Mutations in a minibinder against a Vigna RING-type E3 ubiquitin transferase

An exposed isoleucine stood out at the binding site on this target, a RING-type E3 ubiquitin transferase from Vigna, because both helices of the starting minibinder met over it. It lay on a helix that offered hydrophobic side chains among charged ones. All structures and binding effects described here were computed, and only experiments could confirm them.

Target sequence: MFIFDDDEVGDTETHEIRRELSEIKVCIIDKAMTTLPPVKCFREDQMKESQSDCCICLEEFKNGDFIQPFGVCIHEFHSLCINYWVHSGNISCPLCRKKMPILL

Starting binder: NKYLSKEDQKLIFMIFFAIEQFEYYLKKYKEVKKKLKEDKNDEENKKIAKELKKQIYFAYRMAKRLARRILNQ

The predicted pose of the binder on its target:
């Protein structure tokens, strides 16, 4: 076992710590995302709901967009937008704040 | 299956917050270490680096302790 000096202990050990924390974060996110309904592809000819845009990015849904239903509520978002929202540590709907169930 | 309680939801938020604190303190620590390469005898920055290092490990241990309560129980 090598003894690190002040700088090496900080740099090497913090890199390993960052990796471990990233794994924890990914594990939590993966569990949360498994509770959501399947992603759907937006089609204009199938629209019948009042929600026609993503409230996260404020852009309208366009044909071919991947739409993620939140599941515990009626709200939907661009798949990438809700993915970013959850990756930021938010497990509640951006609009109504209902929380996702996480299956353990 | 088991649904996430309000306490568990708060715990997840605290884990992500602790991880963000780790990244913040690590960034500050690296900035101070860079200054110390330019002036190795800067005692103020030596003291700041030492305090930042304590905060880095505290944030890491907190995130790990909290995560253990939800992922490994």
């Amino acid at each position: 076992m090598f003894i690190f000096d002040d700088d090496e202990v900080g740099d090497t050990e913090t890199h390993e710590i960052r990796r471990e924390l990233s794994e924890i974060k990914v594990c939590i996110i993966d569990k949360a995302m498994t509770t959501l309904p399947p992603v759907k592809c937006f089609r204009e000819d199938q629209m019948k709901e009042s929600q026609s845009d993503c409230c996260i990015c404020l852009e309208e849904f366009k044909n071919g967009d991947f739409i993620q239903p939140f599941g515990v509520c009626i709200h939907e978002f661009h798949s990438l937008c809700i993915n970013y929202w959850v990756h930021s540590g938010n497990i509640s709907c951006p609009l109504c704040r209902k929380k996702m169930p996480i299956l353990l | 299956n088991k649904y996430l309680s309000k306490e568990d939801q708060k715990l997840i938020f605290m884990i992500f917050f602790a991880i963000e604190q780790f990244e913040y303190y690590l960034k500050k620590y690296k900035e101070v270490k860079k200054k110390l390469k330019e002036d190795k005898n800067d005692e103020e920055n030596k003291k700041i680096a030492k305090e930042l290092k304590k905060q880095i490990y505290f944030a890491y241990r907190m995130a790990k302790r909290l995560a253990r309560r939800i992922l490994n129980q």

Each variant was made from and compared with the template, meaning the best design up to that point. All mutations were in the binder.

1. F22W/K46R altered both helices. F22 had rested on target I17 and L21, while K46 had no stable partner. The variant ranked better and became the template. W22 kept those contacts and added target T14 and R18, whereas R46 remained unengaged. The broader indole ring probably helped by covering more of the target helix, although it was not tested alone.

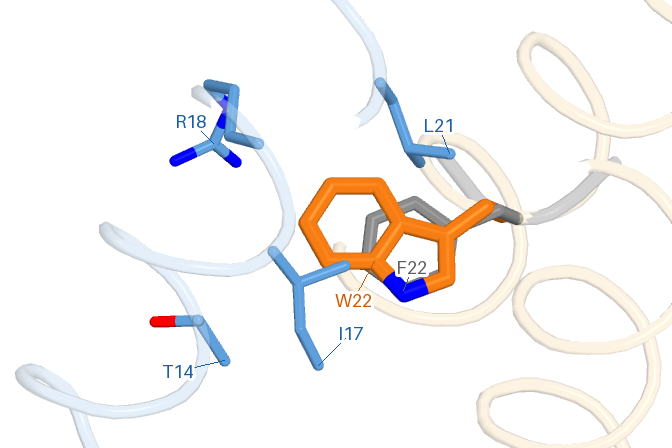
F22W beside target T14, I17, R18 and L21, with the old side chain gray, the new one orange and target residues blue. Dashes in these pictures mark polar contacts in a single prediction; the text goes by what most predictions agree on, which may be fewer bonds.

2. In Y3K/F16L, the replaced loop tyrosine had grazed target L103, and the first-helix phenylalanine had covered target K25, I28 and I29. Predicted binding was essentially unchanged. K3 found no partner and L16 retained only I28, but the binder shifted and made new contacts with target T35, I102 and L103, which may have compensated.

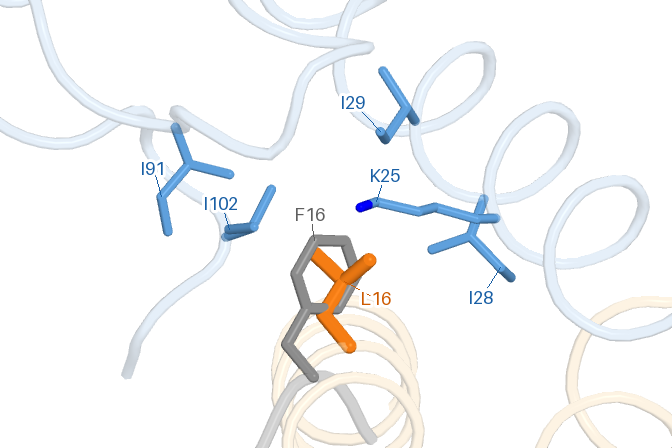
F16L with target K25, I28, I29, I91 and I102.

3. Q9L/W22F changed two first-helix residues: Q9, which had no persistent contact, and W22, which spanned target T14, I17, R18 and L21. The modelled interface deteriorated. L9 only brushed target K99 and M100, and F22 gave up T14 and R18. Binder K30 also came near the like charge of R18, so the smaller ring was a plausible contributor.

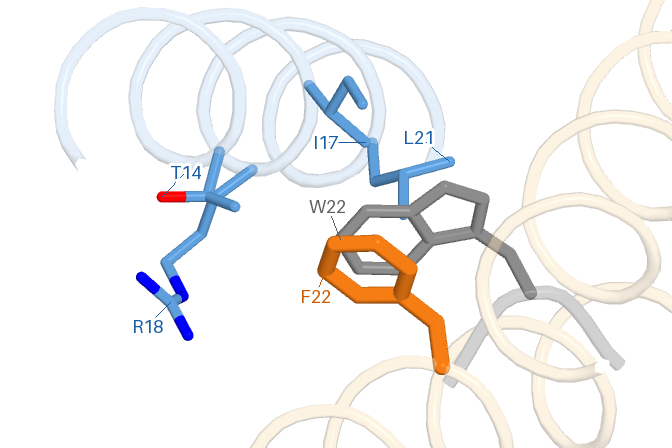
W22F against target T14, I17, R18 and L21.

4. I19F/Y60S affected the middle of both helices. I19 had lain against target L21 and K25; Y60 had covered target I17, E20 and L21 and hydrogen-bonded to E20. This variant ranked far worse. It could not be placed reliably on the target, leaving no new contacts to interpret. Serine may have removed an important packing surface, or phenylalanine may have crowded its neighbours.

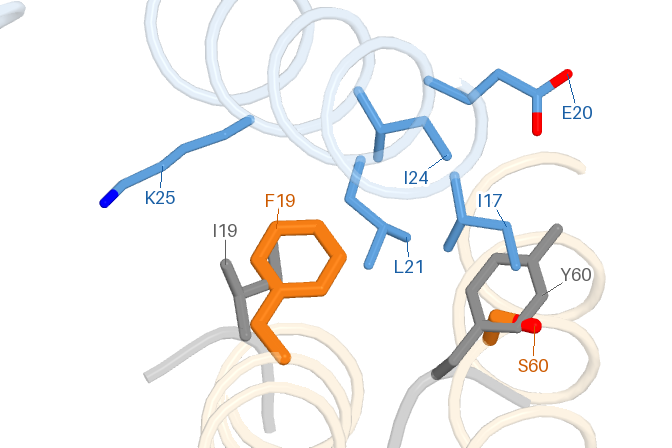
I19F/Y60S with target I17, E20, L21, I24 and K25.

5. K2R/K53M replaced a loop lysine that skimmed target L104 and a second-helix lysine that touched target V9 and hydrogen-bonded to the D7 backbone. The ranking hardly moved. R2 formed a backbone-to-backbone hydrogen bond with L104, while M53 lost its predecessor's bond but lay against D7 and V9. These changes were either minor or offsetting.

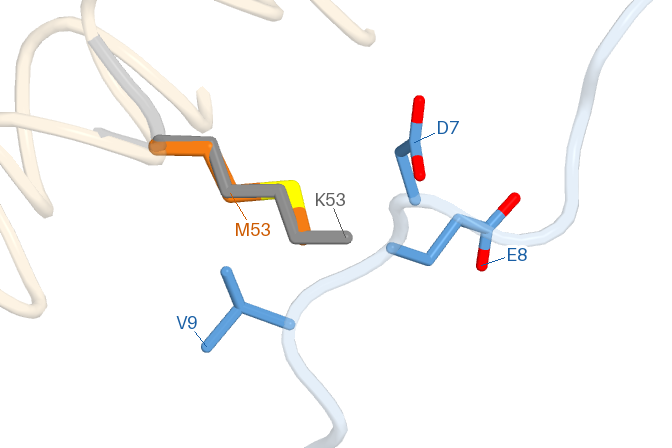
K53M near target D7, E8 and V9.

6. I12Y/E23K acted on the first helix, where I12 had contacted target I28 and I102, and E23 had formed a salt bridge with target R18. The pair was predicted to impair binding. Y12 added target A32, but binder F16 lost I28 and binder I19 lost target K25. The salt bridge disappeared, and K23 sat near the positive K25. Either bulk or charge repulsion could have disturbed the packing.

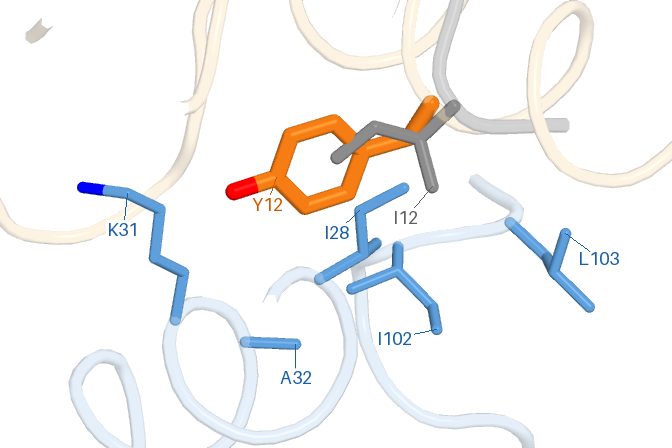
I12Y among target I28, K31, A32, I102 and L103.

7. I12V/I70L shortened the residue touching target I28 and I102 and exchanged an unengaged second-helix isoleucine. The variant ranked level with the template. V12 kept I28 and traded I102 for target I91, while L70 reached I28 and target L104. The added hydrophobic contacts brought no evident benefit.

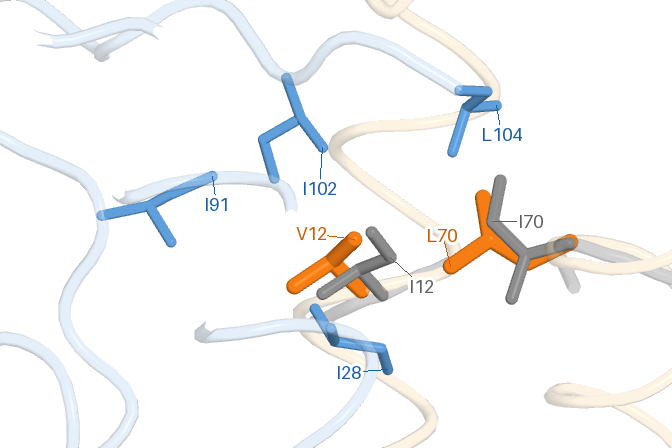
I12V/I70L with target I28, I91, I102 and L104.

8. I12V/Q73N paired the same change over target I28 and I102 with one at the binder's free C-terminus. Predicted binding stayed about the same. V12 touched target I28, I91 and I102, and N73 made no lasting contact. Valine, branched at the beta carbon like isoleucine, thus seemed an adequate substitute.

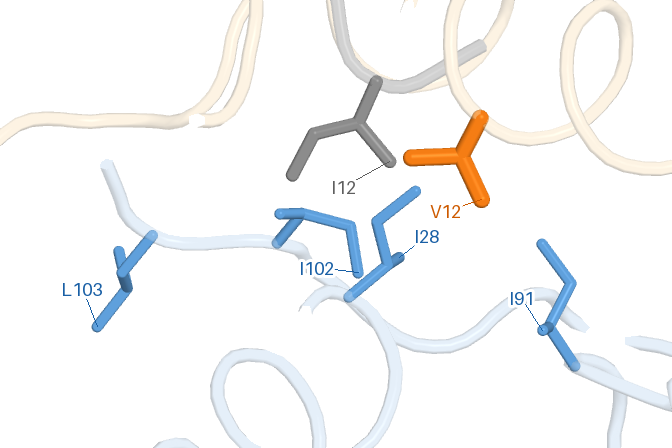
I12V beside target I28, I91, I102 and L103.

9. K33R/K53R involved lysines facing the target's acidic N-terminal stretch. K33 had a salt bridge with target E8, and K53 touched target V9 and bonded to the D7 backbone. The modelled interface neither improved nor deteriorated appreciably. Both arginines preserved these interactions, as suited a swap between long, positive side chains.

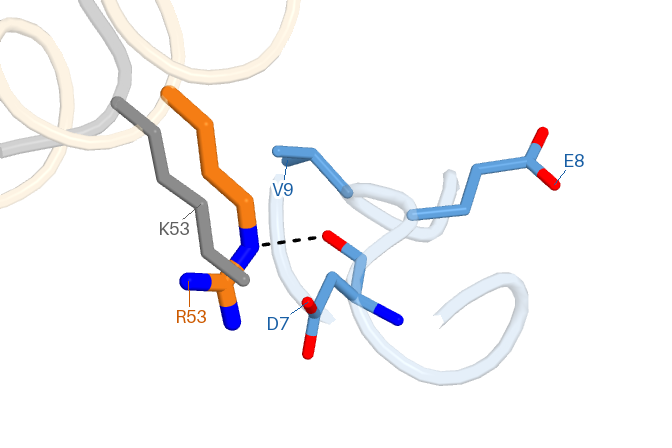
K53R near target D7, E8 and V9.

10. W22F/I70L removed the indole from target T14, I17, R18 and L21 and altered the unengaged I70. The result ranked about the same as the template. F22 again lost T14 and R18, but the pose shifted, with L70 meeting target I28 and K31, and binder L4 reaching K31 and target T35. Any advantage of tryptophan apparently depended on the surrounding contacts.

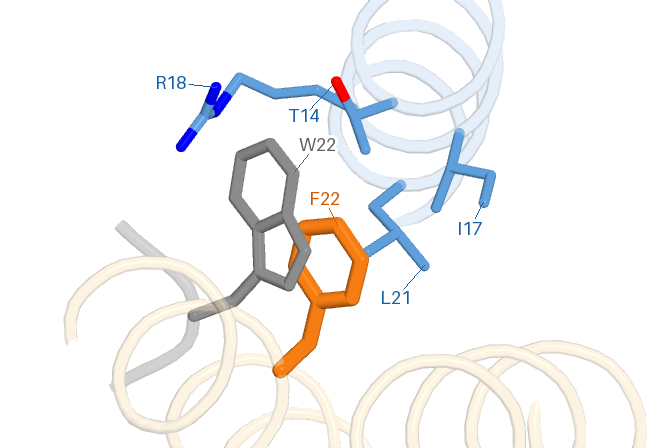
W22F with target T14, I17, R18 and L21.

11. K53H/Y57K changed neighbouring turns of the second helix. K53 had contacted target V9 and the D7 backbone; Y57 had touched target V9 and E13, hydrogen-bonding to the latter. There was no clear change in predicted binding. H53 leaned on D7 and V9, and K57 had no consistent partner, suggesting that both hydrogen bonds were dispensable.

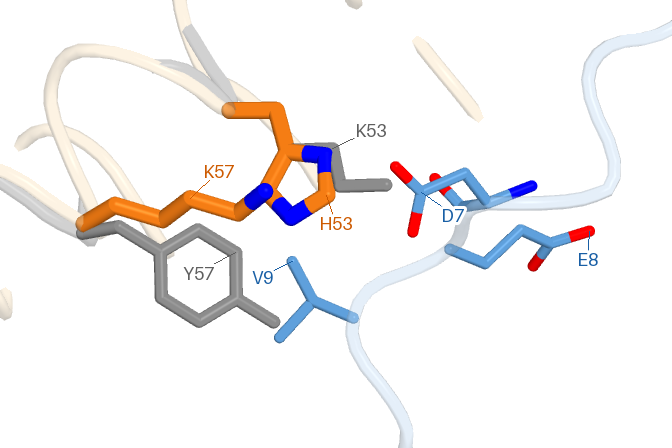
K53H/Y57K near target D7, E8 and V9.

12. K2R/L71F modified both ends of the binder. K2 had lightly touched target L104, and L71 had sat on target C27 and I28. Predicted binding was greatly improved, and this variant became the template. F71 kept both contacts and reached L104, whose backbone hydrogen-bonded to that of R2. Binder L4 gained a backbone bond to target I102, while binder I12 and F16 reached target G89 and S88, respectively. Since K2R had made the same bond without benefit in variant 5, the likelier cause was the aromatic ring bridging the target's helix and C-terminal tail, perhaps together with R2.

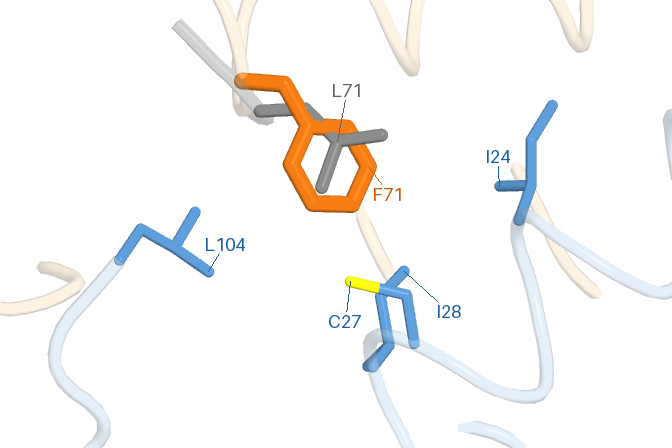
L71F among target I24, C27, I28 and L104.

13. K33I/I56R exchanged a lysine resting on target E8 and an isoleucine at the edge of target V9. The variant ranked alongside the new template. I33 met target F4 and R56 formed a salt bridge with E8, while binder Y29 and K53 lost hydrogen bonds to the target backbone. This region seemed to accept alternative arrangements.

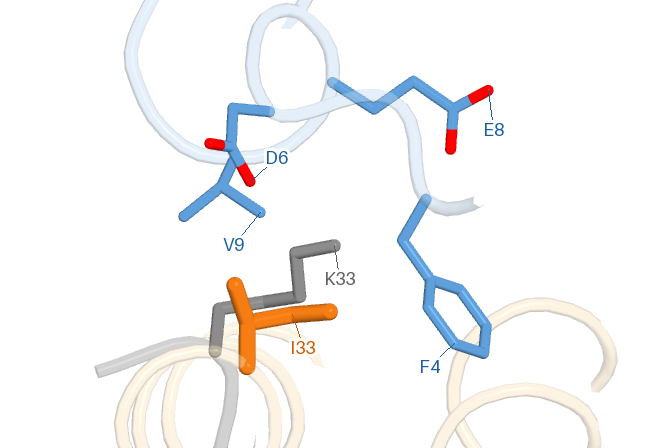
K33I with target F4, D6, E8 and V9.

14. I12L/R46E replaced I12, now nestled against target I28, G89 and I91, and R46, now touching target F4. The modelled interface deteriorated sharply. L12 retained only I28, and E46 had no stable contact. Leucine's different branching may have fitted less well than isoleucine or valine, and glutamate may have been unwelcome near the acidic N-terminus. The two effects could not be separated.

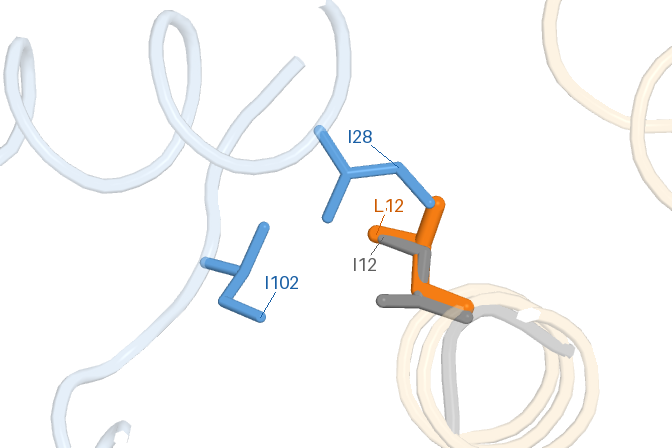
I12L beside target I28 and I102.

15. In Y3L/F13E, the loop tyrosine had lain on target P101 and L103, and the first-helix phenylalanine had skirted target S88, G89 and N90. The pair was predicted to impair binding severely. L3 kept the same partners and E13 made a salt bridge with target K99, but binder I12 lost G89 and binder F16 lost target H87. The new ion pair apparently could not offset looser packing there.

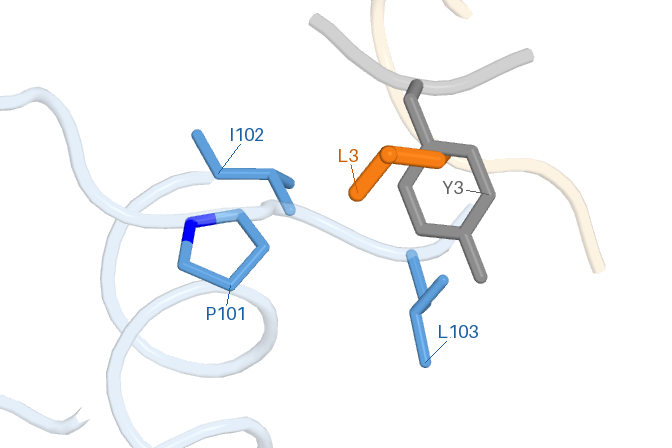
Y3L against target P101, I102 and L103.

16. Y3L/K53R combined the same substitution over target P101 and L103 with a change to the lysine contacting target D7 and V9. It ranked far worse. L3 kept its partners, R53 moved the hydrogen bond from the backbone of D7 to that of target D6, and binder I12 again lost target G89. K53R had been tolerated in variant 9, so suspicion fell on Y3L. The tyrosine, expendable in variant 2, may have become important once it lay fully on the target's tail.

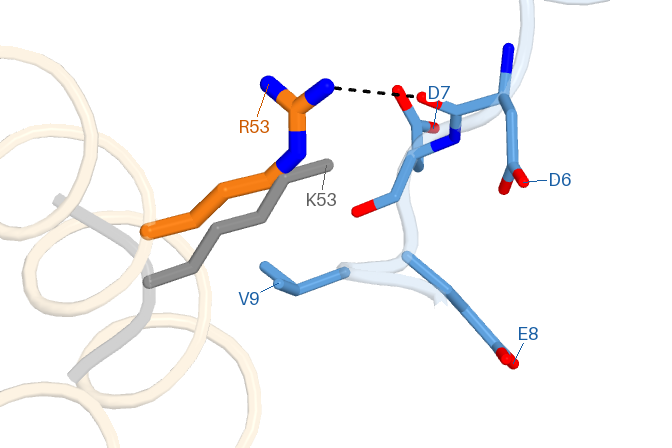
K53R near target D6, D7, E8 and V9.

17. E23M/Y60F changed the salt-bridge partner of target R18 and the tyrosine that covered target I17, E20 and L21 and hydrogen-bonded to E20. Predicted binding was virtually unaltered. M23 only grazed R18, while F60 preserved the packing without the bond. Set beside variant 4, this suggested that the ring mattered more than its hydroxyl.

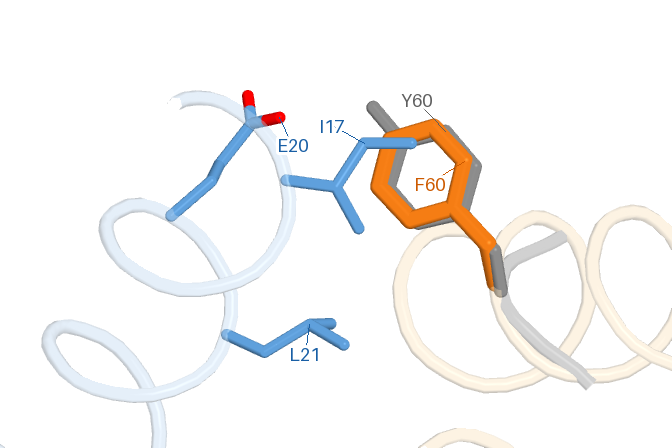
Y60F over target I17, E20 and L21.

18. I15E/I56T replaced isoleucines in slight contact with the target, I15 at I24 and I28, and I56 at V9. Predicted binding was greatly reduced. E15 pressed against I24, T56 had no regular partner, and binder K53 lost its bond to target D7. Position 56 had accepted arginine, so a charge against the hydrophobic I24 was the likelier problem, though neither mutation was isolated.

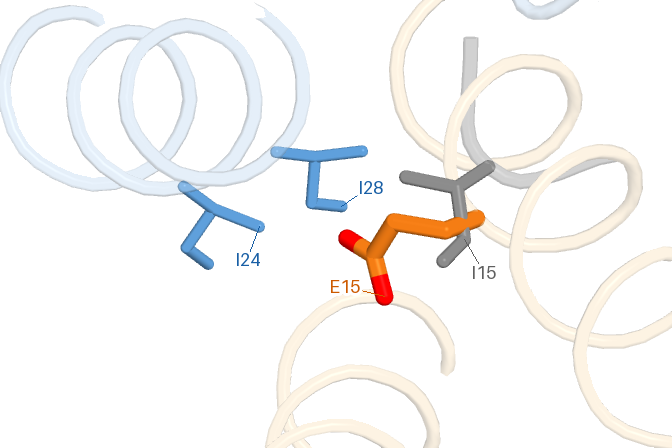
I15E beside target I24 and I28.

The best design overall was variant 12, which carried K2R/F22W/K46R/L71F, had a confidently modelled interface and ranked far better than the starting binder.

Final binder: NRYLSKEDQKLIFMIFFAIEQWEYYLKKYKEVKKKLKEDKNDEENRKIAKELKKQIYFAYRMAKRLARRIFNQ

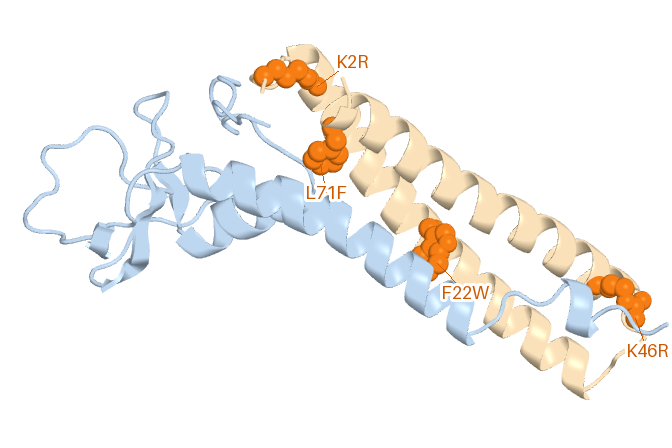
The whole final complex, with the target pale blue, the binder pale orange and side chains that differ from the start as orange spheres.

For this target, the predictions favored continuous hydrophobic cover of the helix from T14 to I29. On the binder, that meant aromatic rings at 22 and 60 around target I17 and L21, with tryptophan tentatively preferred at 22 and I19 retained nearby. Around target I28, they favored a beta-branched residue at 12, F16 reaching toward target H87 to G89, and especially F71 linking the helix to target L104. The binder's N-terminal loop completed the interface through backbone bonds to the target's tail, with Y3 over target P101 and L103.

Binder positions 33, 53 and 57 were more permissive, and individual salt bridges and side-chain hydrogen bonds often appeared expendable. With the caution that mutations came in pairs, the predictions disfavored glutamate at binder positions 13, 15 and 46, lysine at 23, leucine at 3, leucine or tyrosine at 12, and phenylalanine at 19 combined with loss of the ring at 60.